The target is the DNA mismatch repair protein MutT from Bacillales.

Target sequence: MKKWFGSAAICVNDNYEVLMVRAKESDTWEVPSGSIEEGETPEECCVREVREETGYTVEVKELLFVKTSVIEEVNVKAHYFLVEIVGESTGIEDPDEIIDEVDWKSLSEIVKHKLTYAEDEKILANIVKSQMLHG

Starting nanobody binder, numbered sequentially along the chain: QVKLQESGGGLVQPGESLTLSCAVSVRIRSSNDVGWYRQAPGKQREMVASILGGDDKDYLDSVKGRFTVSRDNTKNTVKLQMNSLKPEDTAIYYCNALFIRPTSGREYWGQGTQVTVSS

Structure prediction before any mutation:
Amino acid sequence: MKKWFGSAAICVNDNYEVLMVRAKESDTWEVPSGSIEEGETPEECCVREVREETGYTVEVKELLFVKTSVIEEVNVKAHYFLVEIVGESTGIEDPDEIIDEVDWKSLSEIVKHKLTYAEDEKILANIVKSQMLHG
Amino acid sequence: QVKLQESGGGLVQPGESLTLSCAVSVRIRSSNDVGWYRQAPGKQREMVASILGGDDKDYLDSVKGRFTVSRDNTKNTVKLQMNSLKPEDTAIYYCNALFIRPTSGREYWGQGTQVTVSS
């Protein structure tokens, strides 16, 4: 079975909104993410994918967890990082790619309007609530 | 919208060669799974050749040694070189791309190109 390795970024702002992206033809929002390239660490992948999909420059604060799953008969291993913005957005850097929209979404919006996958909704709810308790 | 467009199909004699090409409307990364499937009349669609990570290629046993899949990510194209064609290779050939993310996969198909090998 084929293997896929990647990173995902969870970025929560001072208003407890989550940085999310959406493909041009989709109604579903997701966190910035993508596959690890040759010679790249999971952290480098995370920073690069945020820059490409959102234009923001971030730094990795913490590895939150590693998720394993099977998607379309591919073994998927994704590193989820908590990240912090350290530079202003320069816009989506590859407009011909699948991702063409970036926004900040509150947990309330995500839940009420079912903006993302049920699995991701649970992940985001836990992390946002943790940020509220520690913030 | 992601679009895949095949070209290079046609009518050939046994033993001849064809090159199929697939133009992809968005940038292909080396981590994307791309490949070729075929469907003969009355049969299920089957994987012919796939490429994962740029160098990890997989082939249907009956085409191994005769077909070669490749991609050029700078030109956003996927190619299938088909040598020593046989009548049983007659089918509609489809380009396929699978874009994987941590929670989702998005699969895209071309419209297909007919390959006919005379008997």

All structures here are computed, and every change in binding is a model's prediction rather than a measurement.

The first mutant changes the binder's Asp58 to Thr and is predicted to bind as well as the starting design. In CDR2, Asp58 has no lasting contact with the target, and Thr only brushes the target's Lys2, so there seems little to gain or lose. The starting design remains the baseline.

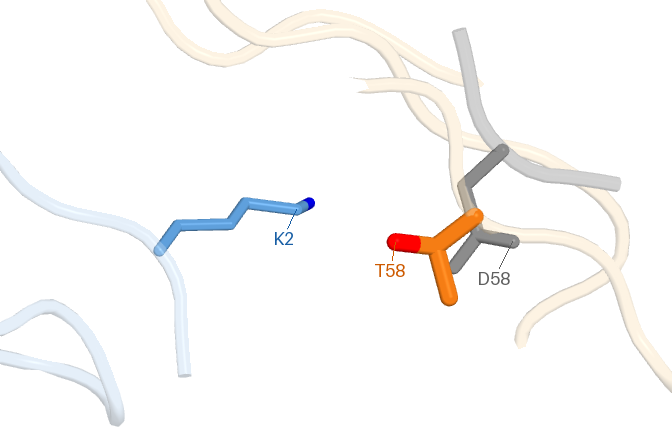
Asp58 to Thr near target Lys2, with the old side chain gray, the new one orange and target residues blue. Only one of the repeated predictions is pictured each time, with dashes for its possible hydrogen bonds; the text counts only contacts that most of the models share.

The Thr103 to Tyr mutant, in CDR3, is expected to bind far less tightly than the baseline. Thr103 hydrogen-bonds to the target's Lys67 and Asp120 and rests against Tyr117 and Asp120. With Tyr, the model cannot place the binder reliably. A large ring probably overfills a space suited to a small side chain, and Thr stays.

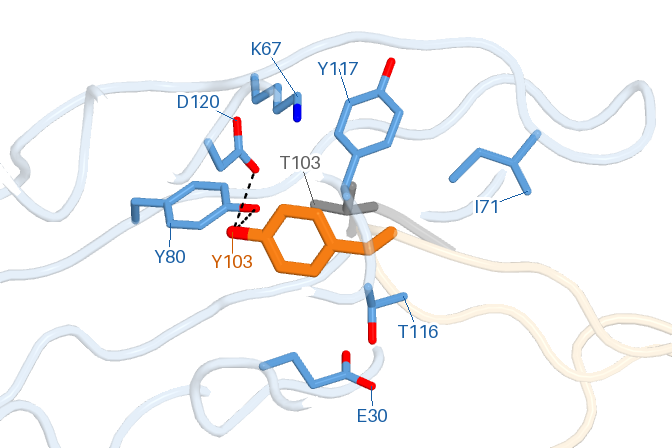
Thr103 to Tyr among target Lys67, Tyr117 and Asp120.

According to the model, Ser31 to Thr in CDR1 probably leaves affinity unchanged. Thr preserves the hydrogen bond to the target's Ser35 and adds some packing there. Elsewhere, binder Gln1 gains contact with target Glu25, while binder Arg101 loses its packing against target Glu30. The mutation is not kept.

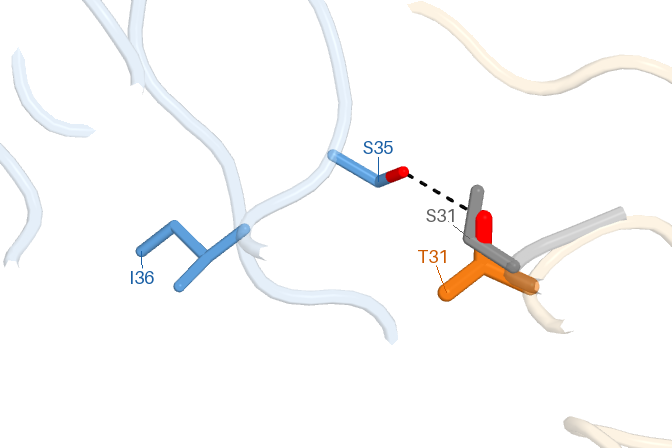
Ser31 to Thr beside target Ser35 and Ile36.

If Phe99 is changed to Trp, the binder is predicted to bind equally well. Both rings lie against the target's Ile98, so this CDR3 position appears to accept a larger aromatic without profiting from it. Phe stays.

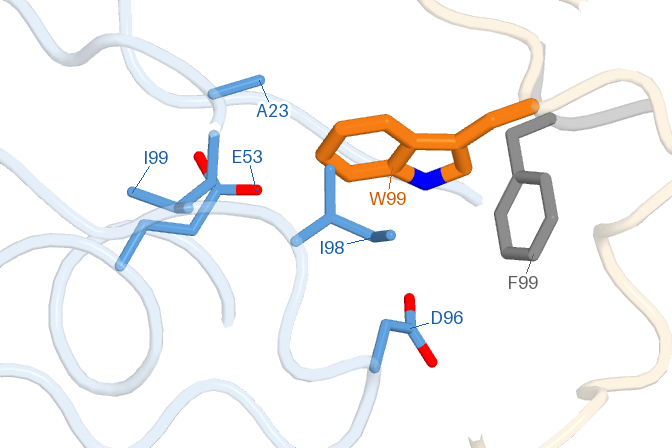
Phe99 to Trp near target Asp96, Ile98 and Ile99.

The Gly105 to Asp mutant has much weaker predicted binding than the baseline. Gly105, in CDR3, only grazes the target's Ile71, and the mutant yields no trustworthy complex. That faint contact cannot explain the loss. Glycine may permit a backbone turn that Asp resists, or the new negative charge may be repelled by the target's nearby Glu72. Gly is retained.

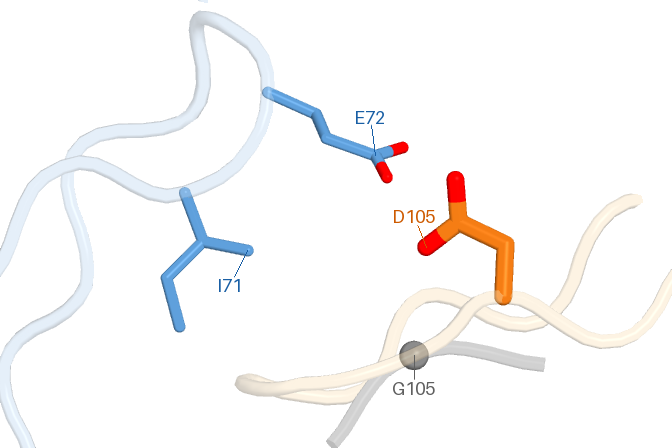
Gly105 to Asp beside target Ile71 and Glu72.

In the model, Pro102 to Tyr lowers affinity sharply. This CDR3 proline nestles against the target's Trp4, Ser33 and Ala78, whereas the mutant has no dependable binding orientation. Tyr is probably too large for the site and also gives up proline's restraint on the loop. The baseline stands.

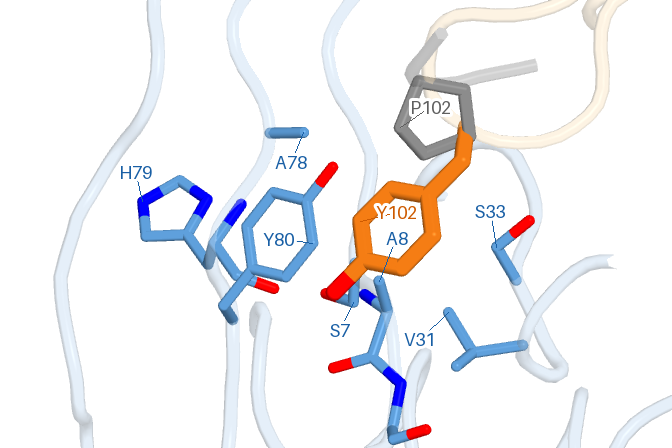
Pro102 to Tyr, laid onto the earlier design's pose, near target Val31, Ser33, Ala78 and Tyr80.

If Leu98 becomes Pro, predicted binding is far worse. Leu98, early in CDR3, leans against the target's Glu72, and with Pro the binder's placement becomes uncertain. Proline lacks a backbone NH and bends the chain, so it may distort the base of the loop as well as remove the contact. Leu stays.

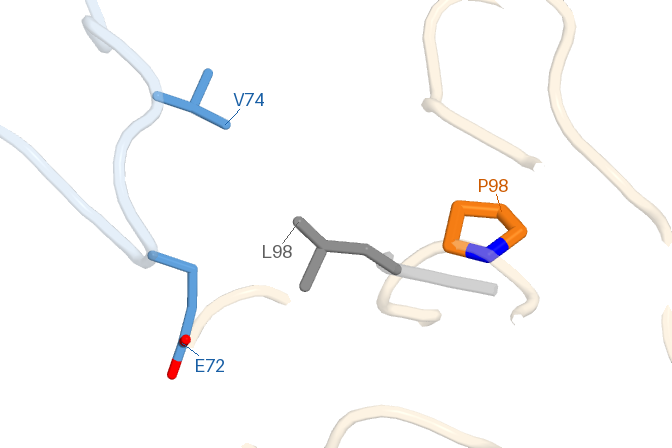
Leu98 to Pro, laid onto the earlier design's pose, near target Glu72 and Val74.

The mutant combining Ser104 to Asn with Gly105 to Asp is expected to bind much less tightly. In the baseline, Ser104 hydrogen-bonds to the target's Glu30 and touches Tyr117, while Gly105 skims Ile71. The mutant cannot be positioned with confidence. Since Asp105 alone has the same effect, we learn only that Asn104 does not rescue it. Neither is kept.

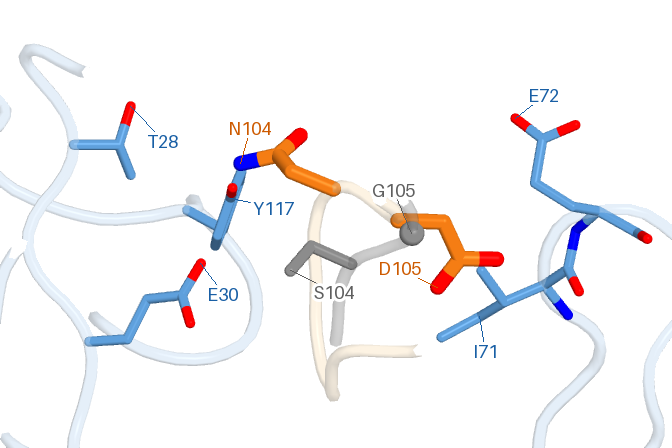
Ser104 to Asn and Gly105 to Asp, laid onto the earlier design's pose, near target Glu30, Ile71, Glu72 and Tyr117.

By the model's estimate, Ser31 to Asn together with Thr103 to Lys greatly lowers affinity. The original residues hydrogen-bond to the target, Ser31 to Ser35 and Thr103 to Lys67 and Asp120, but the mutant gives no reliable complex. Crowding at 103 would fit the earlier Tyr result, and Lys would also bring its charge near the target's Lys67. Still, the two mutations cannot be separated, and both are dropped.

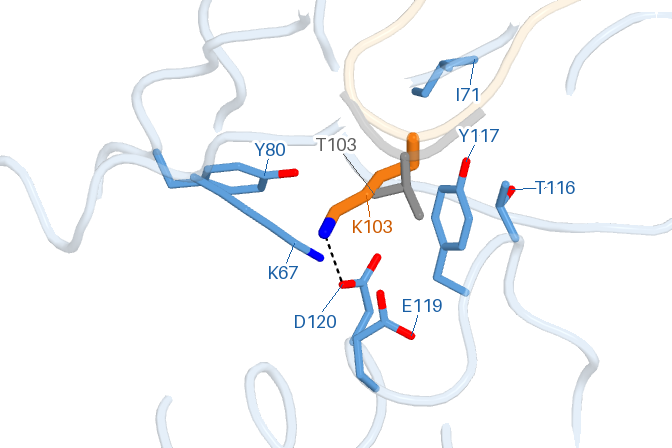
Thr103 to Lys among target Lys67, Tyr117, Glu119 and Asp120.

If Tyr108 is changed to Thr, the binder is predicted to bind worse. Tyr108, at the end of CDR3, hydrogen-bonds to the target's Glu25, while Thr makes no persistent contact. Both carry a hydroxyl, but Thr is probably too short to reach the target. Tyr remains.

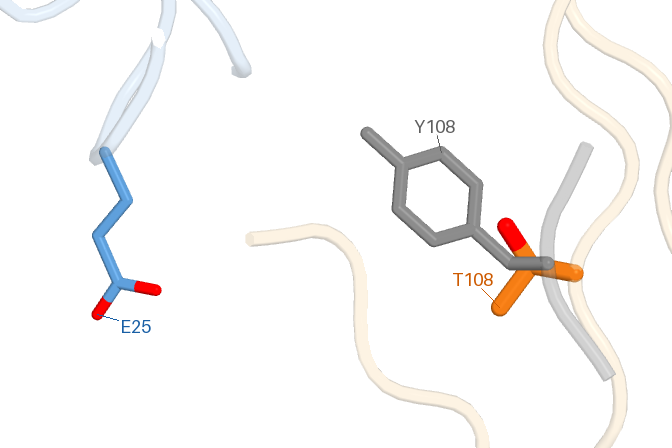
Tyr108 to Thr near target Glu25.

The Asn32 to His mutant is expected to bind more tightly than the baseline. In CDR1, Asn32 has no regular target partner, whereas His just reaches the target's Asp96. Histidine can donate a hydrogen bond to a carboxylate, though so light a contact does not fully explain the gain. This mutant becomes the baseline.

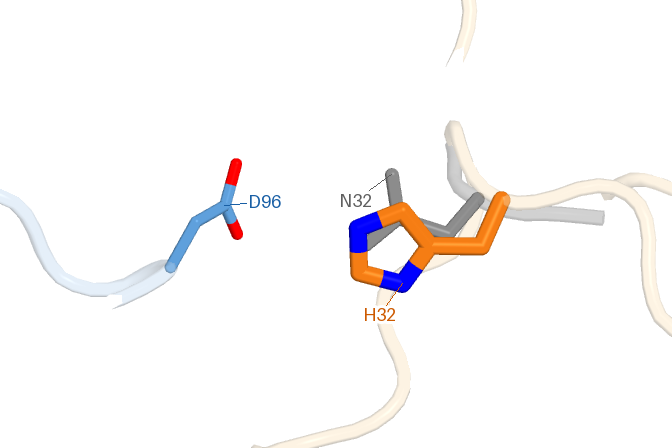
Asn32 to His near target Asp96.

The model suggests that Glu107 to His boosts affinity. Glu107, in CDR3, holds a negative charge close to the target's Glu72, and His replaces that likely repulsion with a hydrogen bond. Backbone hydrogen bonds also appear from binder Ser31 to target Trp4 and from binder Pro102 to target Lys67. His107 joins His32 in the baseline.

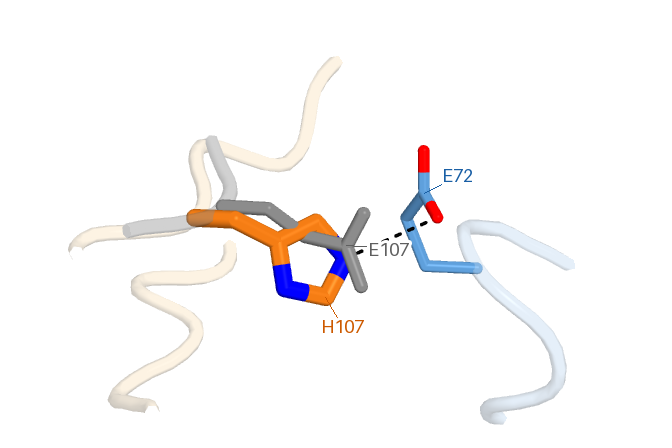
Glu107 to His beside target Glu72.

If Pro102 is changed to Lys, predicted binding is far worse. The proline now contacts the target's Trp4, Ser33, Ala78 and Tyr80, with its backbone bonded to Lys67. With Lys, the model finds no convincing arrangement. As with Tyr, this suggests a snug site that needs a compact, rigid residue. Pro stays.

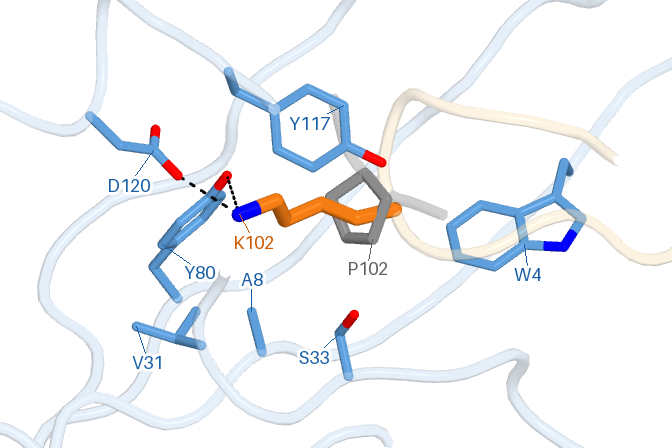
Pro102 to Lys among target Trp4, Val31, Ser33 and Tyr80.

The mutant carrying Thr103 to Gly and Arg106 to Tyr is expected to bind less tightly than the baseline. Gly gives up Thr's hydrogen bonds to the target's Lys67 and Asp120 and only skims Ile71, Thr116 and Tyr117. Arg106 has only faint contacts in this baseline, whereas Tyr lies against the target's Ala23, Ser26 and Ile98 and hydrogen-bonds to Glu30. Binder Pro102 also loses target Lys67 and Tyr80. The losses around 103 may outweigh the gains at 106, but neither mutation is tested alone, and neither is kept.

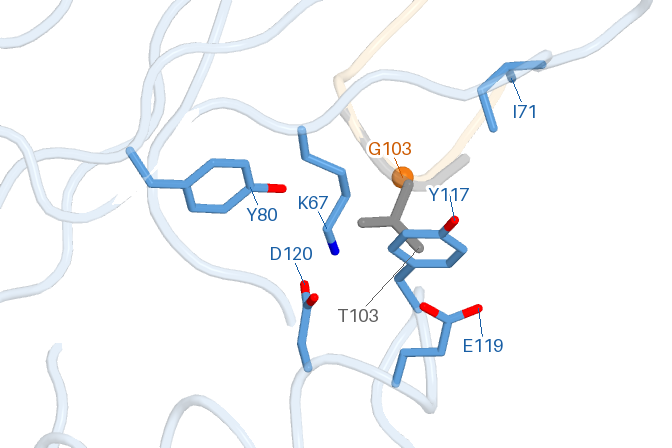
Thr103 to Gly among target Lys67, Ile71, Tyr117 and Asp120.

As modelled, Arg101 to Glu probably lowers affinity. This CDR3 arginine forms salt bridges with the target's Glu30 and Glu53 and hydrogen-bonds to Ser33 and the Val31 backbone. Glu keeps the Ser33 bond but sets a negative charge beside both glutamates, likely turning attraction into repulsion. Neighbouring Pro102 again loses target Lys67 and Tyr80. Arg is retained.

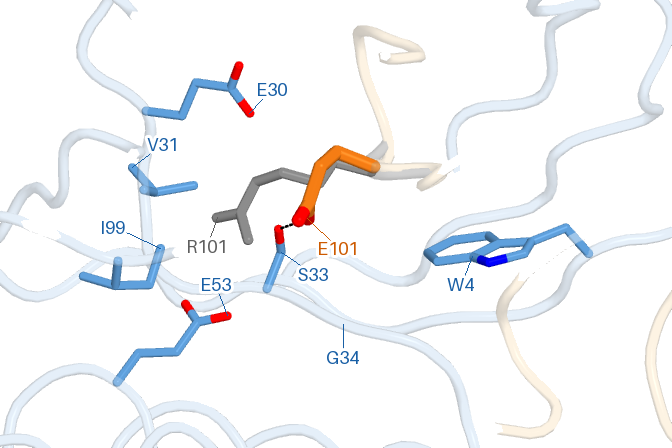
Arg101 to Glu near target Glu30, Val31, Ser33 and Glu53.

If Ser31 to Gly and Ser104 to Ile are made together, the binder is predicted to bind better. Gly31 keeps the backbone hydrogen bond to the target's Trp4, which needs no side chain. Ile104 gives up Ser's bond to target Glu30 and only lightly meets Ile71 and Tyr117. Around them, binder Thr103 trades its bonds to Lys67 and Asp120 for one to Glu30, and Pro102 loses its bond to Lys67. Binder Ser30 and Arg101 gain bonds to the backbones of target Ile36 and Ser33, respectively. The gain may come from this resettling of the loops, and neither mutation can be credited alone. Both are carried forward.

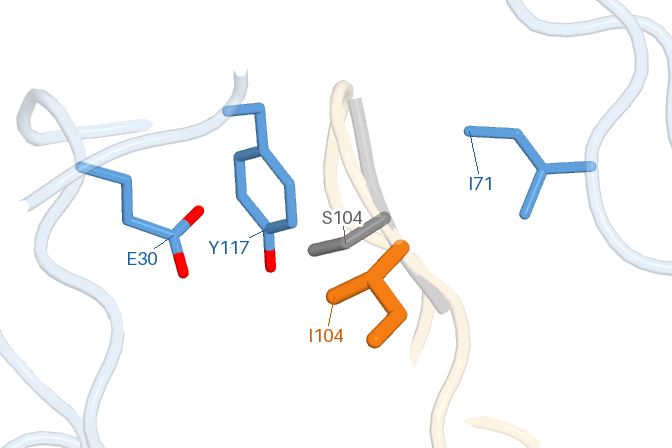
Ser104 to Ile near target Glu30, Ile71 and Tyr117.

This last baseline is the best design overall. It carries Ser31 to Gly, Asn32 to His, Ser104 to Ile and Glu107 to His, and is predicted to bind far better than the start, with a confidently modelled interface.

Final sequence: QVKLQESGGGLVQPGESLTLSCAVSVRIRSGHDVGWYRQAPGKQREMVASILGGDDKDYLDSVKGRFTVSRDNTKNTVKLQMNSLKPEDTAIYYCNALFIRPTIGRHYWGQGTQVTVSS

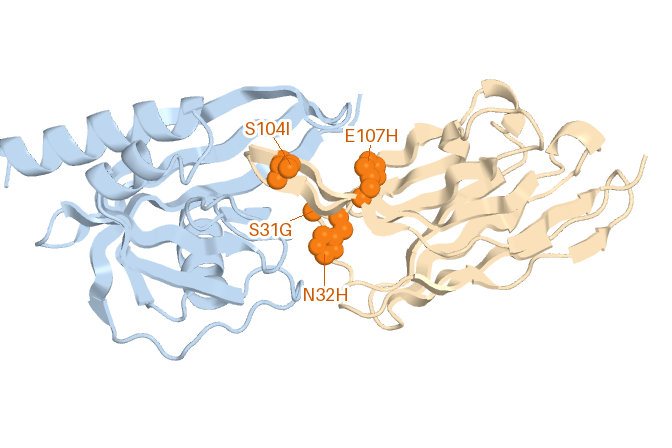
The final complex, with the target pale blue, the binder pale orange and the side chains that differ from the start as orange spheres.

Against this target, the predictions favor a binder centred on CDR3. They favor positively charged Arg101 between the target's Glu30 and Glu53, compact Pro102 against Trp4, Ser33 and Ala78, and small, polar Thr103 beside Tyr117. Leu98 and Gly105 are best kept, position 99 accepts Phe or Trp against the target's Ile98, and position 108 prefers long, aromatic Tyr to Thr.

The target's acidic residues appear to suit hydrogen-bond donors, with binder His32 meeting Asp96 and His107 meeting Glu72 in the final model. Gly31 and Ile104 are favored as a pair. Binder Arg29 also forms salt bridges with target Glu37, Glu52 and Asp96, and binder Asp33 with target Lys2, though neither position is varied here. The predictions argue against negative charge at 101, 105 or 107, bulky side chains at 102 or 103, and proline at 98.